Client: What is the starting design, and how does it sit on its target?

Consultant: It is an 87-residue minibinder against a beta-aspartyl-peptidase from the Bacteroidota/Chlorobiota group.

Target sequence: MITRISLLFLISFSAIAQANSDESSIRNLLAKQNKLWNQGDIPGFMAYYNHSEDLKFIGKNGITQGWDATLARYLKSYPNQEAMGQLTFDIIEVDVTASKTAWVIGKWHLARPKLGDVGGHFTLLLKKVKGKWLIFRDHTS

Starting binder: QLRKHRREAMRLLRRLKKLLRRRASGSGVSSREVRASLSELLIALHNYMKAAGSGATAADRELYSRIVDFAFEVADALRAADDDDDD

The two are predicted to dock like this:
Amino acid sequence: MITRISLLFLISFSAIAQANSDESSIRNLLAKQNKLWNQGDIPGFMAYYNHSEDLKFIGKNGITQGWDATLARYLKSYPNQEAMGQLTFDIIEVDVTASKTAWVIGKWHLARPKLGDVGGHFTLLLKKVKGKWLIFRDHTS
Amino acid sequence: QLRKHRREAMRLLRRLKKLLRRRASGSGVSSREVRASLSELLIALHNYMKAAGSGATAADRELYSRIVDFAFEVADALRAADDDDDD
């Protein structure tokens, strides 16, 4: 039977495997967001944000609170395909800080042949809700 | 399908305005109901401009811009009302 030392090893292995699985899930979520943006699908991009009034998006123009206000902010900033451009993410760090909490640091870049390229950094706070990772805080510069 | 998407966006805009008038008259329309209508409008508005694509006219862009600005004002007003309830 499993000894106390063997049980602690198995628990530690299981925790490491879960953290690796969560990091992969978060990286996949961001890759899907990137793809949806490049398909011109802003509502699809927004589906990975927490759909509630608790969402905060922080950018150059201040804090926007709530999922619907954040969608409106995106639609105002990116009213057409020229403005949306082609998005690339460069994920610098994914830190699964607890079983249901993670944080991401990354860079974003929009290639826009007619309007000129833009880009910056972002930091995301994610929470796992009913098995799904969702963005609760997005600070983009 | 541009005409279909524009009709849907305009229908949802009228529905939201009706909800806001009912709320202003004290009919018990919740913030949650208004936010749901707002989300539907914003999605329909996106679909309208996506359907217009590179063929979007100045009128299309103006209509889009005015509705997006209106939607943002509604969302901000709902947030302010919720903050007052916390006081």

Binder helices 2 and 3 lie across the target's helix around Asp68 to Lys76 and its segment from Gln39 to Pro43. Binder Arg35 and Asp69 form salt bridges with target Glu53 and Lys76, respectively. All structures and binding outcomes here are computed, not measured.

Client: Replacements are all in the binder, then, and the best design so far is the incumbent. Does p.Tyr64Ile, in helix 3, improve binding?

Consultant: No, predicted binding stays about the same. Tyr64 hydrogen-bonds to the backbone of target Leu75 and rests against Leu75 and Pro79. Isoleucine makes no lasting contact, but binder Leu45 and Met49 now cover that patch, which may compensate. Tyr64 stays.

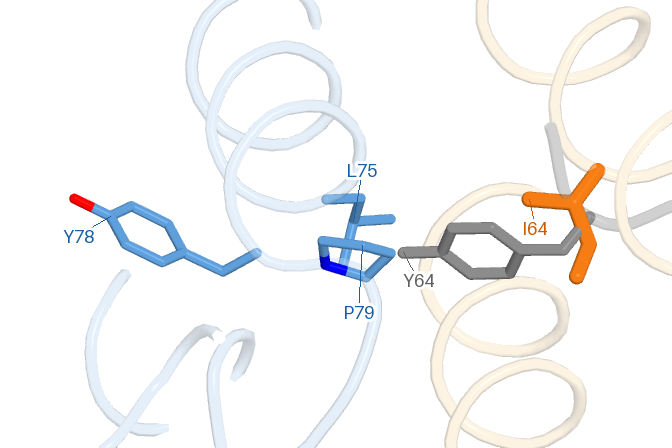
The p.Tyr64Ile replacement near target Leu75, Tyr78 and Pro79, with the old side chain gray, the new one orange and target residues blue. These views use one predicted model apiece and draw its polar contacts as dashes; a bond that most other predictions lack is treated as absent in the text.

Client: Does p.Asp82Gln, further along helix 3, strengthen or weaken the complex?

Consultant: Neither, in the prediction. Asp82 sits near the like charge of target Glu53, whereas neutral glutamine packs against it. Any repulsion seems to cost little, so Asp82 remains.

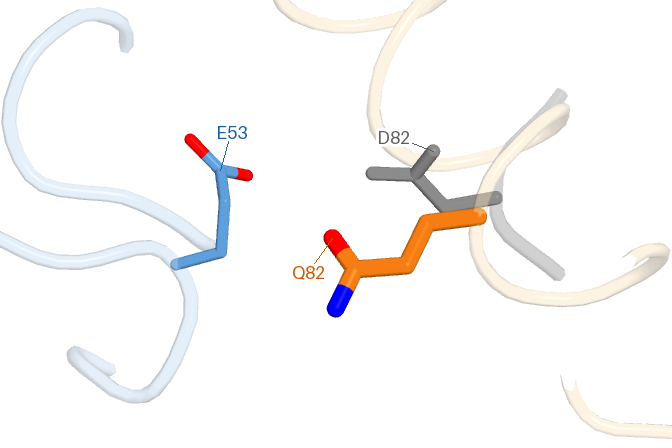
The p.Asp82Gln replacement beside target Glu53.

Client: True or false: p.Lys50Tyr, in helix 2, would favor binding.

Consultant: False; predicted binding is far worse. Lys50 hydrogen-bonds to the backbone of target Gln39 and lies against Gly40. The tyrosine variant has no reliable docked position, so its contacts cannot be interpreted.

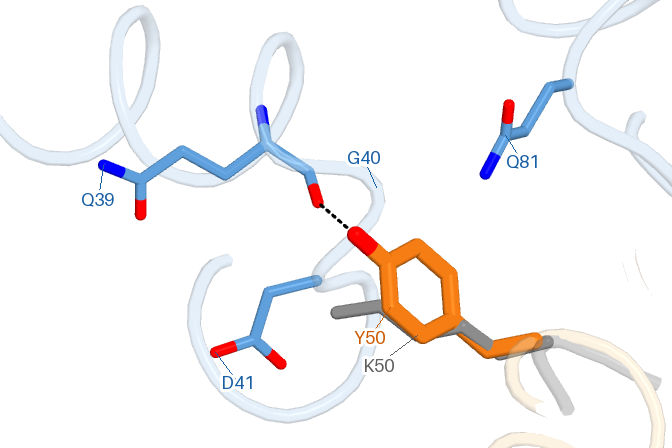
The p.Lys50Tyr replacement with target Gln39, Gly40, Asp41 and Gln81.

Client: Does p.Arg23Leu, in helix 1, make it bind better?

Consultant: Yes, predicted binding goes up, and this becomes the incumbent. Neither side chain holds a contact with the target. Binder Asp82 is no longer close to target Glu53, but neutralizing it made little difference, so the contacts don't explain the gain.

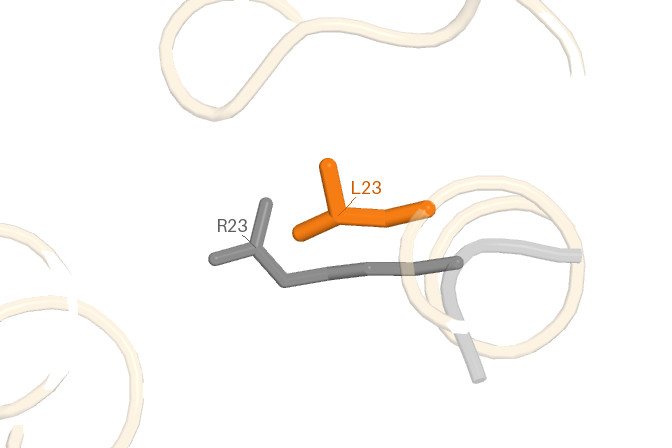
The p.Arg23Leu replacement, with no target residue near enough to draw.

Client: With Leu23 in place, does p.Lys50Tyr strengthen or weaken the complex?

Consultant: It weakens the modeled complex greatly. Tyrosine keeps the hydrogen bond to the backbone of target Gln39 and adds packing on Gly40 and Gln81, so that bond alone appears insufficient. A rigid, neutral ring may be a poor substitute for a flexible, charged chain.

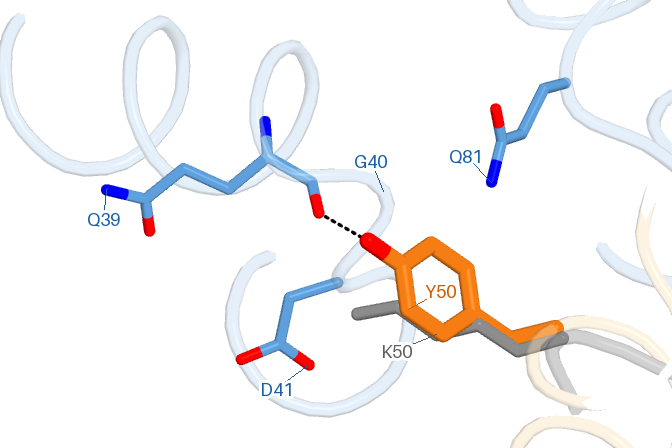
The p.Lys50Tyr replacement in the Leu23 design, with target Gln39, Gly40, Asp41 and Gln81.

Client: True or false: p.Leu42Gly, in helix 2, would favor binding.

Consultant: False; it is predicted to disfavor binding severely. Binder Leu42 nestles among target Asp68, Leu71, Ala72 and Leu75, and with glycine no trustworthy arrangement emerges. Removing the side chain probably empties a central hydrophobic contact and may loosen the helix.

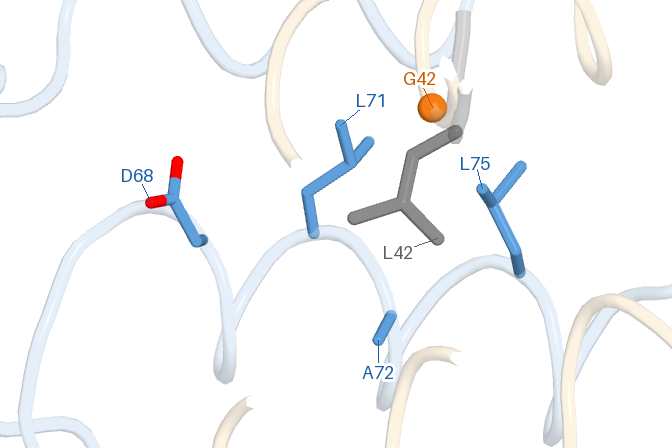
The p.Leu42Gly replacement facing target Asp68, Leu71, Ala72 and Leu75.

Client: Does p.Leu38Tyr, one turn earlier, improve binding?

Consultant: No, it is expected to bind far worse. Leu38 rests on target Asp68, while the tyrosine variant cannot be placed with confidence. The larger ring may not fit so close to the target helix.

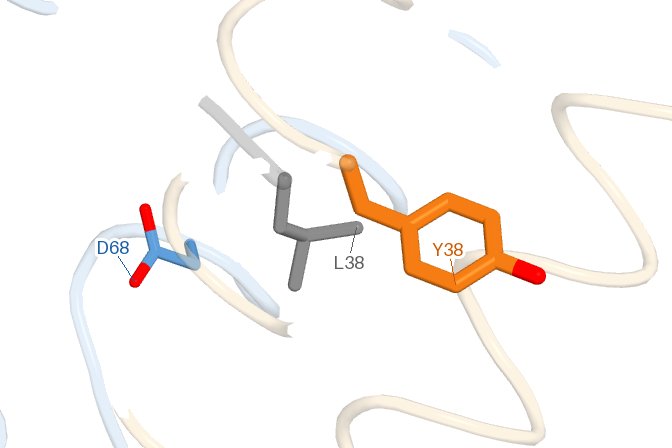
The p.Leu38Tyr replacement beside target Asp68.

Client: Does p.Ala75Lys, in helix 3, strengthen or weaken the complex?

Consultant: It weakens it sharply in the prediction. Like alanine, lysine touches target Ala69, but it forms no salt bridge with nearby Asp68 or Glu53. Binder Leu42 also loses contact with target Asp68. An unpaired charge may be costly here.

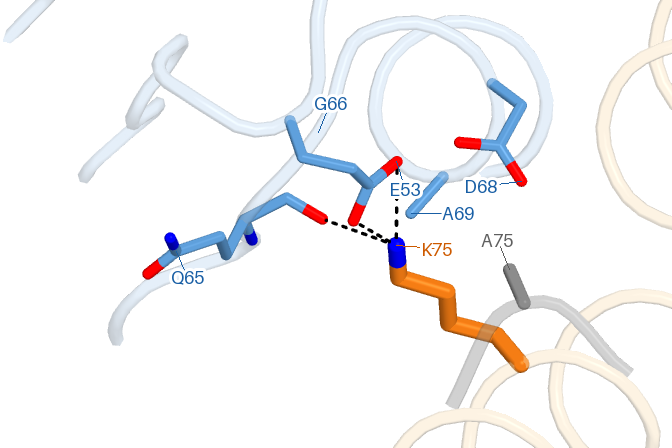
The p.Ala75Lys replacement among target Glu53, Gln65, Gly66, Asp68 and Ala69.

Client: True or false: p.Lys50Ala would favor binding.

Consultant: False; computed binding falls a long way. Alanine loses the hydrogen bond to target Gln39 and makes no lasting contact in its place. The position seems to need reach and a polar tip.

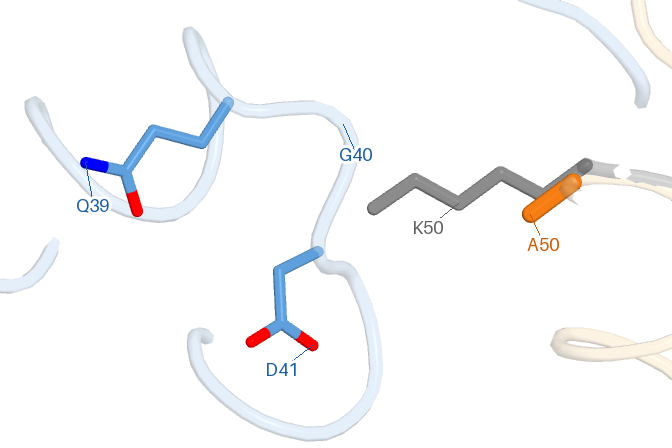
The p.Lys50Ala replacement near target Gln39, Gly40 and Asp41.

Client: Does p.Lys50Arg make it bind better?

Consultant: No, it is predicted to bind worse, though the drop is smaller than with alanine. Arginine keeps the bond to target Gln39, packs on Gly40 and Asp41, and forms a salt bridge with Asp41, while binder Leu42 loses target Asp68. The added contacts don't account for a decline; perhaps the broader tip fits less well.

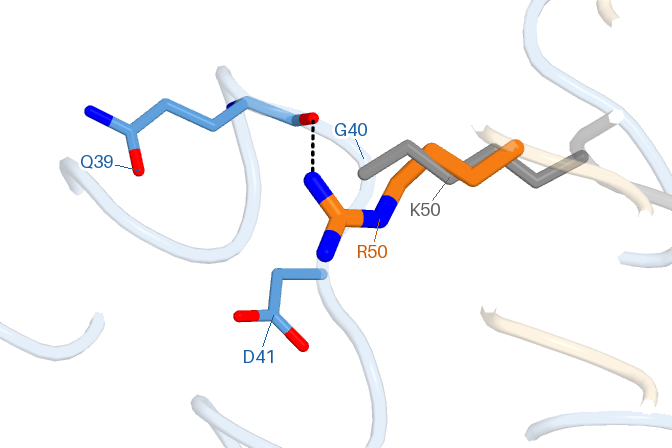
The p.Lys50Arg replacement with target Gln39, Gly40 and Asp41.

Client: Does p.Lys50His strengthen or weaken the complex?

Consultant: It weakens the predicted complex. Histidine only grazes target Gln39, Gly40 and Gln81, and the backbone hydrogen bond disappears, although binder His46 gains contact with target Asp41. The shorter, mostly neutral side chain apparently cannot stand in for lysine, which stays.

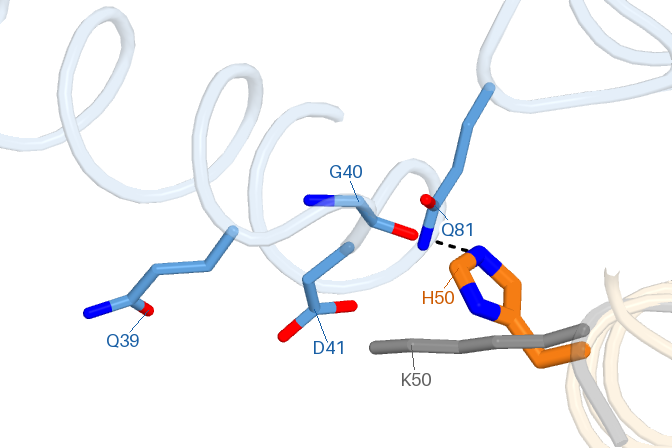
The p.Lys50His replacement near target Gln39, Gly40, Asp41 and Gln81.

Client: True or false: p.Leu42Tyr would favor binding.

Consultant: False; the predicted loss is large. Leucine's fit against target Leu71, Ala72 and Leu75 gives way to an uncertain docking. Taken with the glycine result, this suggests a space that needs filling but cannot accept a large ring with a polar tip.

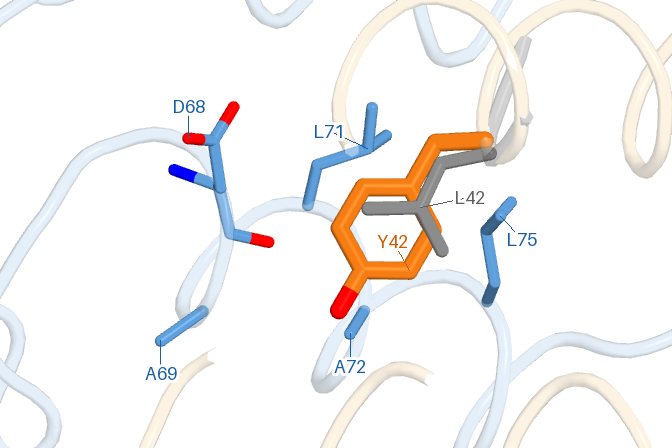
The p.Leu42Tyr variant laid onto the earlier design's pose, with target Asp68, Ala69, Leu71, Ala72 and Leu75.

Client: Does p.Ala75Gly improve binding?

Consultant: No, modeled binding is worse. Glycine gives up the contact with target Ala69. Binder Leu38 and Leu42 both come off target Asp68, and new contacts, including a salt bridge from binder Arg79 to target Glu53, do not make up the difference. Alanine's methyl probably supports both the packing and the helix.

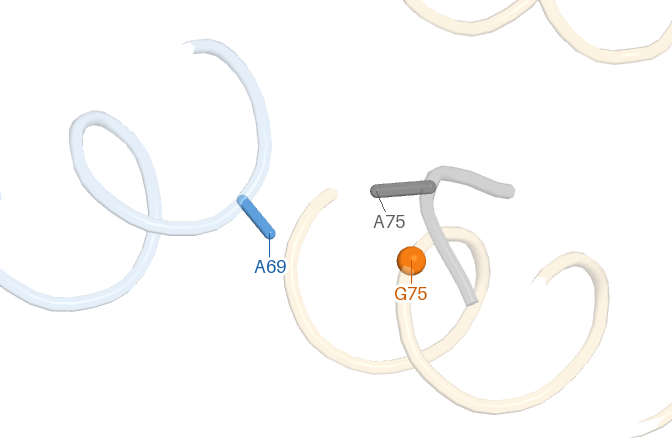
The p.Ala75Gly replacement opposite target Ala69.

Client: Does p.Ala75Ile strengthen or weaken the complex?

Consultant: It strengthens it in the prediction, and Ile75 joins Leu23 in the incumbent. Isoleucine packs on target Asp68 as well as Ala69. Binder His46 gains a hydrogen bond to the backbone of target Ile42, and binder Arg79 pairs with target Glu53. Binder Ser39 and Leu42 lose contacts with target Asp68, but Leu42 does so with lysine and glycine here too, so that cannot separate the outcomes. Added nonpolar bulk without charge is the likelier explanation.

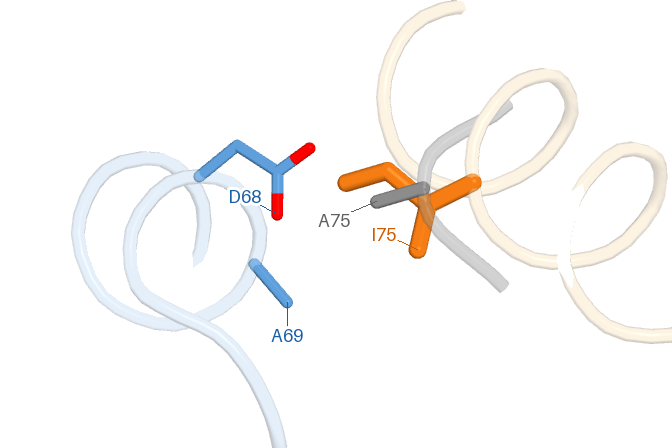
The p.Ala75Ile replacement against target Asp68 and Ala69.

Client: True or false: p.Asn47Tyr, in helix 2, would favor binding.

Consultant: True, by the prediction, and Tyr47 is carried forward. Asparagine makes no lasting contact, whereas tyrosine hydrogen-bonds to target Asp41 and packs on Asp41 and Pro43. Binder Ile43 also gains contact with target Trp67. Aromatic rings sit well on proline, and the longer side chain probably extends the interface.

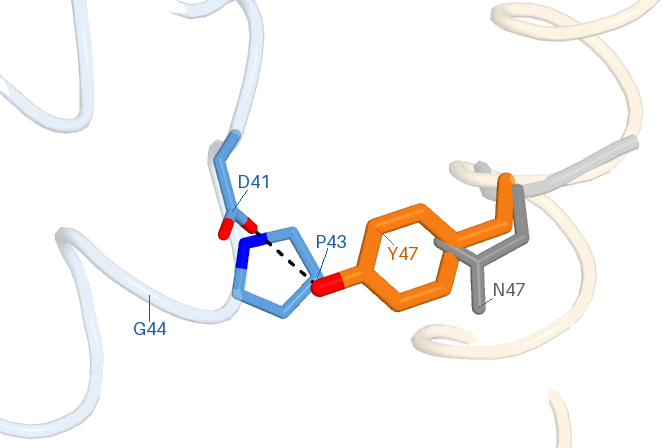
The p.Asn47Tyr replacement with target Asp41, Pro43 and Gly44.

Client: Does p.Gly55Asn, in a loop, make it bind better?

Consultant: No, expected binding is essentially unchanged. Neither residue engages the target, and the incumbent keeps glycine.

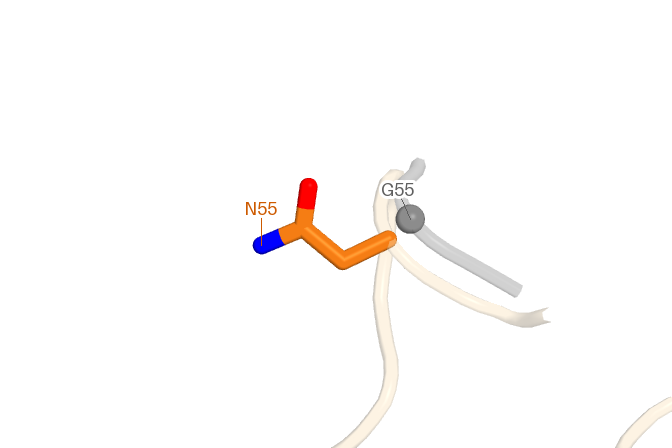
The p.Gly55Asn replacement, with no target residue within drawing range.

Client: Does p.Val68Leu, in helix 3, strengthen or weaken the complex?

Consultant: It does neither in the prediction. Valine touches target Lys76, and leucine reaches Ala72 and Leu75 as well. However, the salt bridge from binder Asp69 to target Lys76 disappears, as does the contact between binder Phe72 and target Arg73. Gains and losses may cancel, and valine stays.

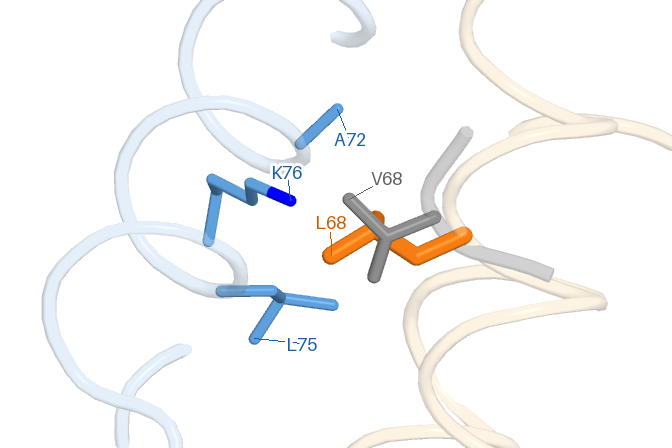
The p.Val68Leu replacement facing target Ala72, Leu75 and Lys76.

Client: True or false: p.His46Asn, in helix 2, would favor binding.

Consultant: False; it is predicted to disfavor binding. His46 hydrogen-bonds to the backbones of target Gly40 and Ile42 and packs on Ile42, Pro43 and Leu75. Asparagine keeps the Gly40 bond and some packing but loses Ile42 entirely. Binder Tyr47 also loses its bond to target Asp41, and binder Ser39 and Ile43 leave target Trp67. The ring seems to hold this region in position.

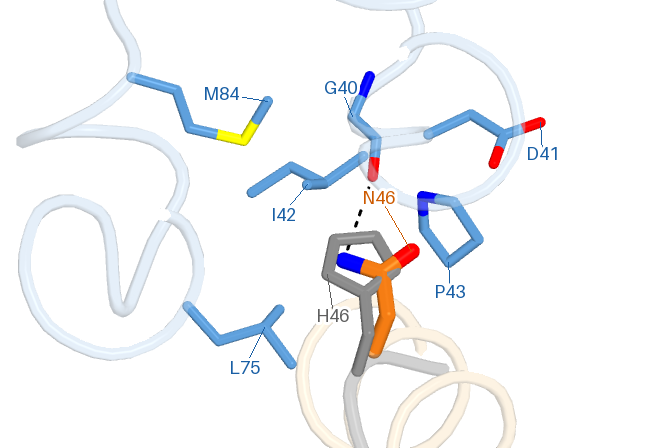
The p.His46Asn replacement among target Gly40, Asp41, Ile42, Pro43, Leu75 and Met84.

Client: Which design is best overall?

Consultant: The one carrying p.Arg23Leu, p.Ala75Ile and p.Asn47Tyr. It is predicted to bind far better than the starting design, with a confidently modeled interface.

Final binder: QLRKHRREAMRLLRRLKKLLRRLASGSGVSSREVRASLSELLIALHYYMKAAGSGATAADRELYSRIVDFAFEVIDALRAADDDDDD

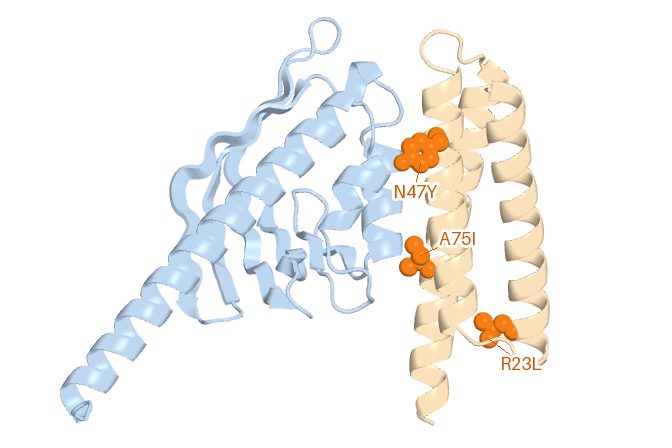
The whole final complex, with the target pale blue, the binder pale orange and the side chains changed by p.Arg23Leu, p.Asn47Tyr and p.Ala75Ile as orange spheres.

Client: So what does this target want from a binder?

Consultant: The predictions favor well-fitted nonpolar side chains along the target helix: binder Leu42 against target Leu71, Ala72 and Leu75, with binder Leu38 on target Asp68 and binder Ile75 on target Asp68 and Ala69.

Along the target's Gln39 to Pro43 segment, they favor rings that both pack and hydrogen-bond, as binder His46 and Tyr47 do. Lysine beats every alternative tried at binder position 50, although in the final model it only rests on target Gly40. Leucine is preferred to arginine at binder position 23, for reasons the interface does not reveal.

The predictions argue against tyrosine at binder positions 38, 42 and 50, glycine at 42 and 75, lysine at 75 and asparagine at 46. Binder positions 55, 64, 68 and 82 each tolerate the replacement tried, and extra contacts alone do not ensure better predicted binding.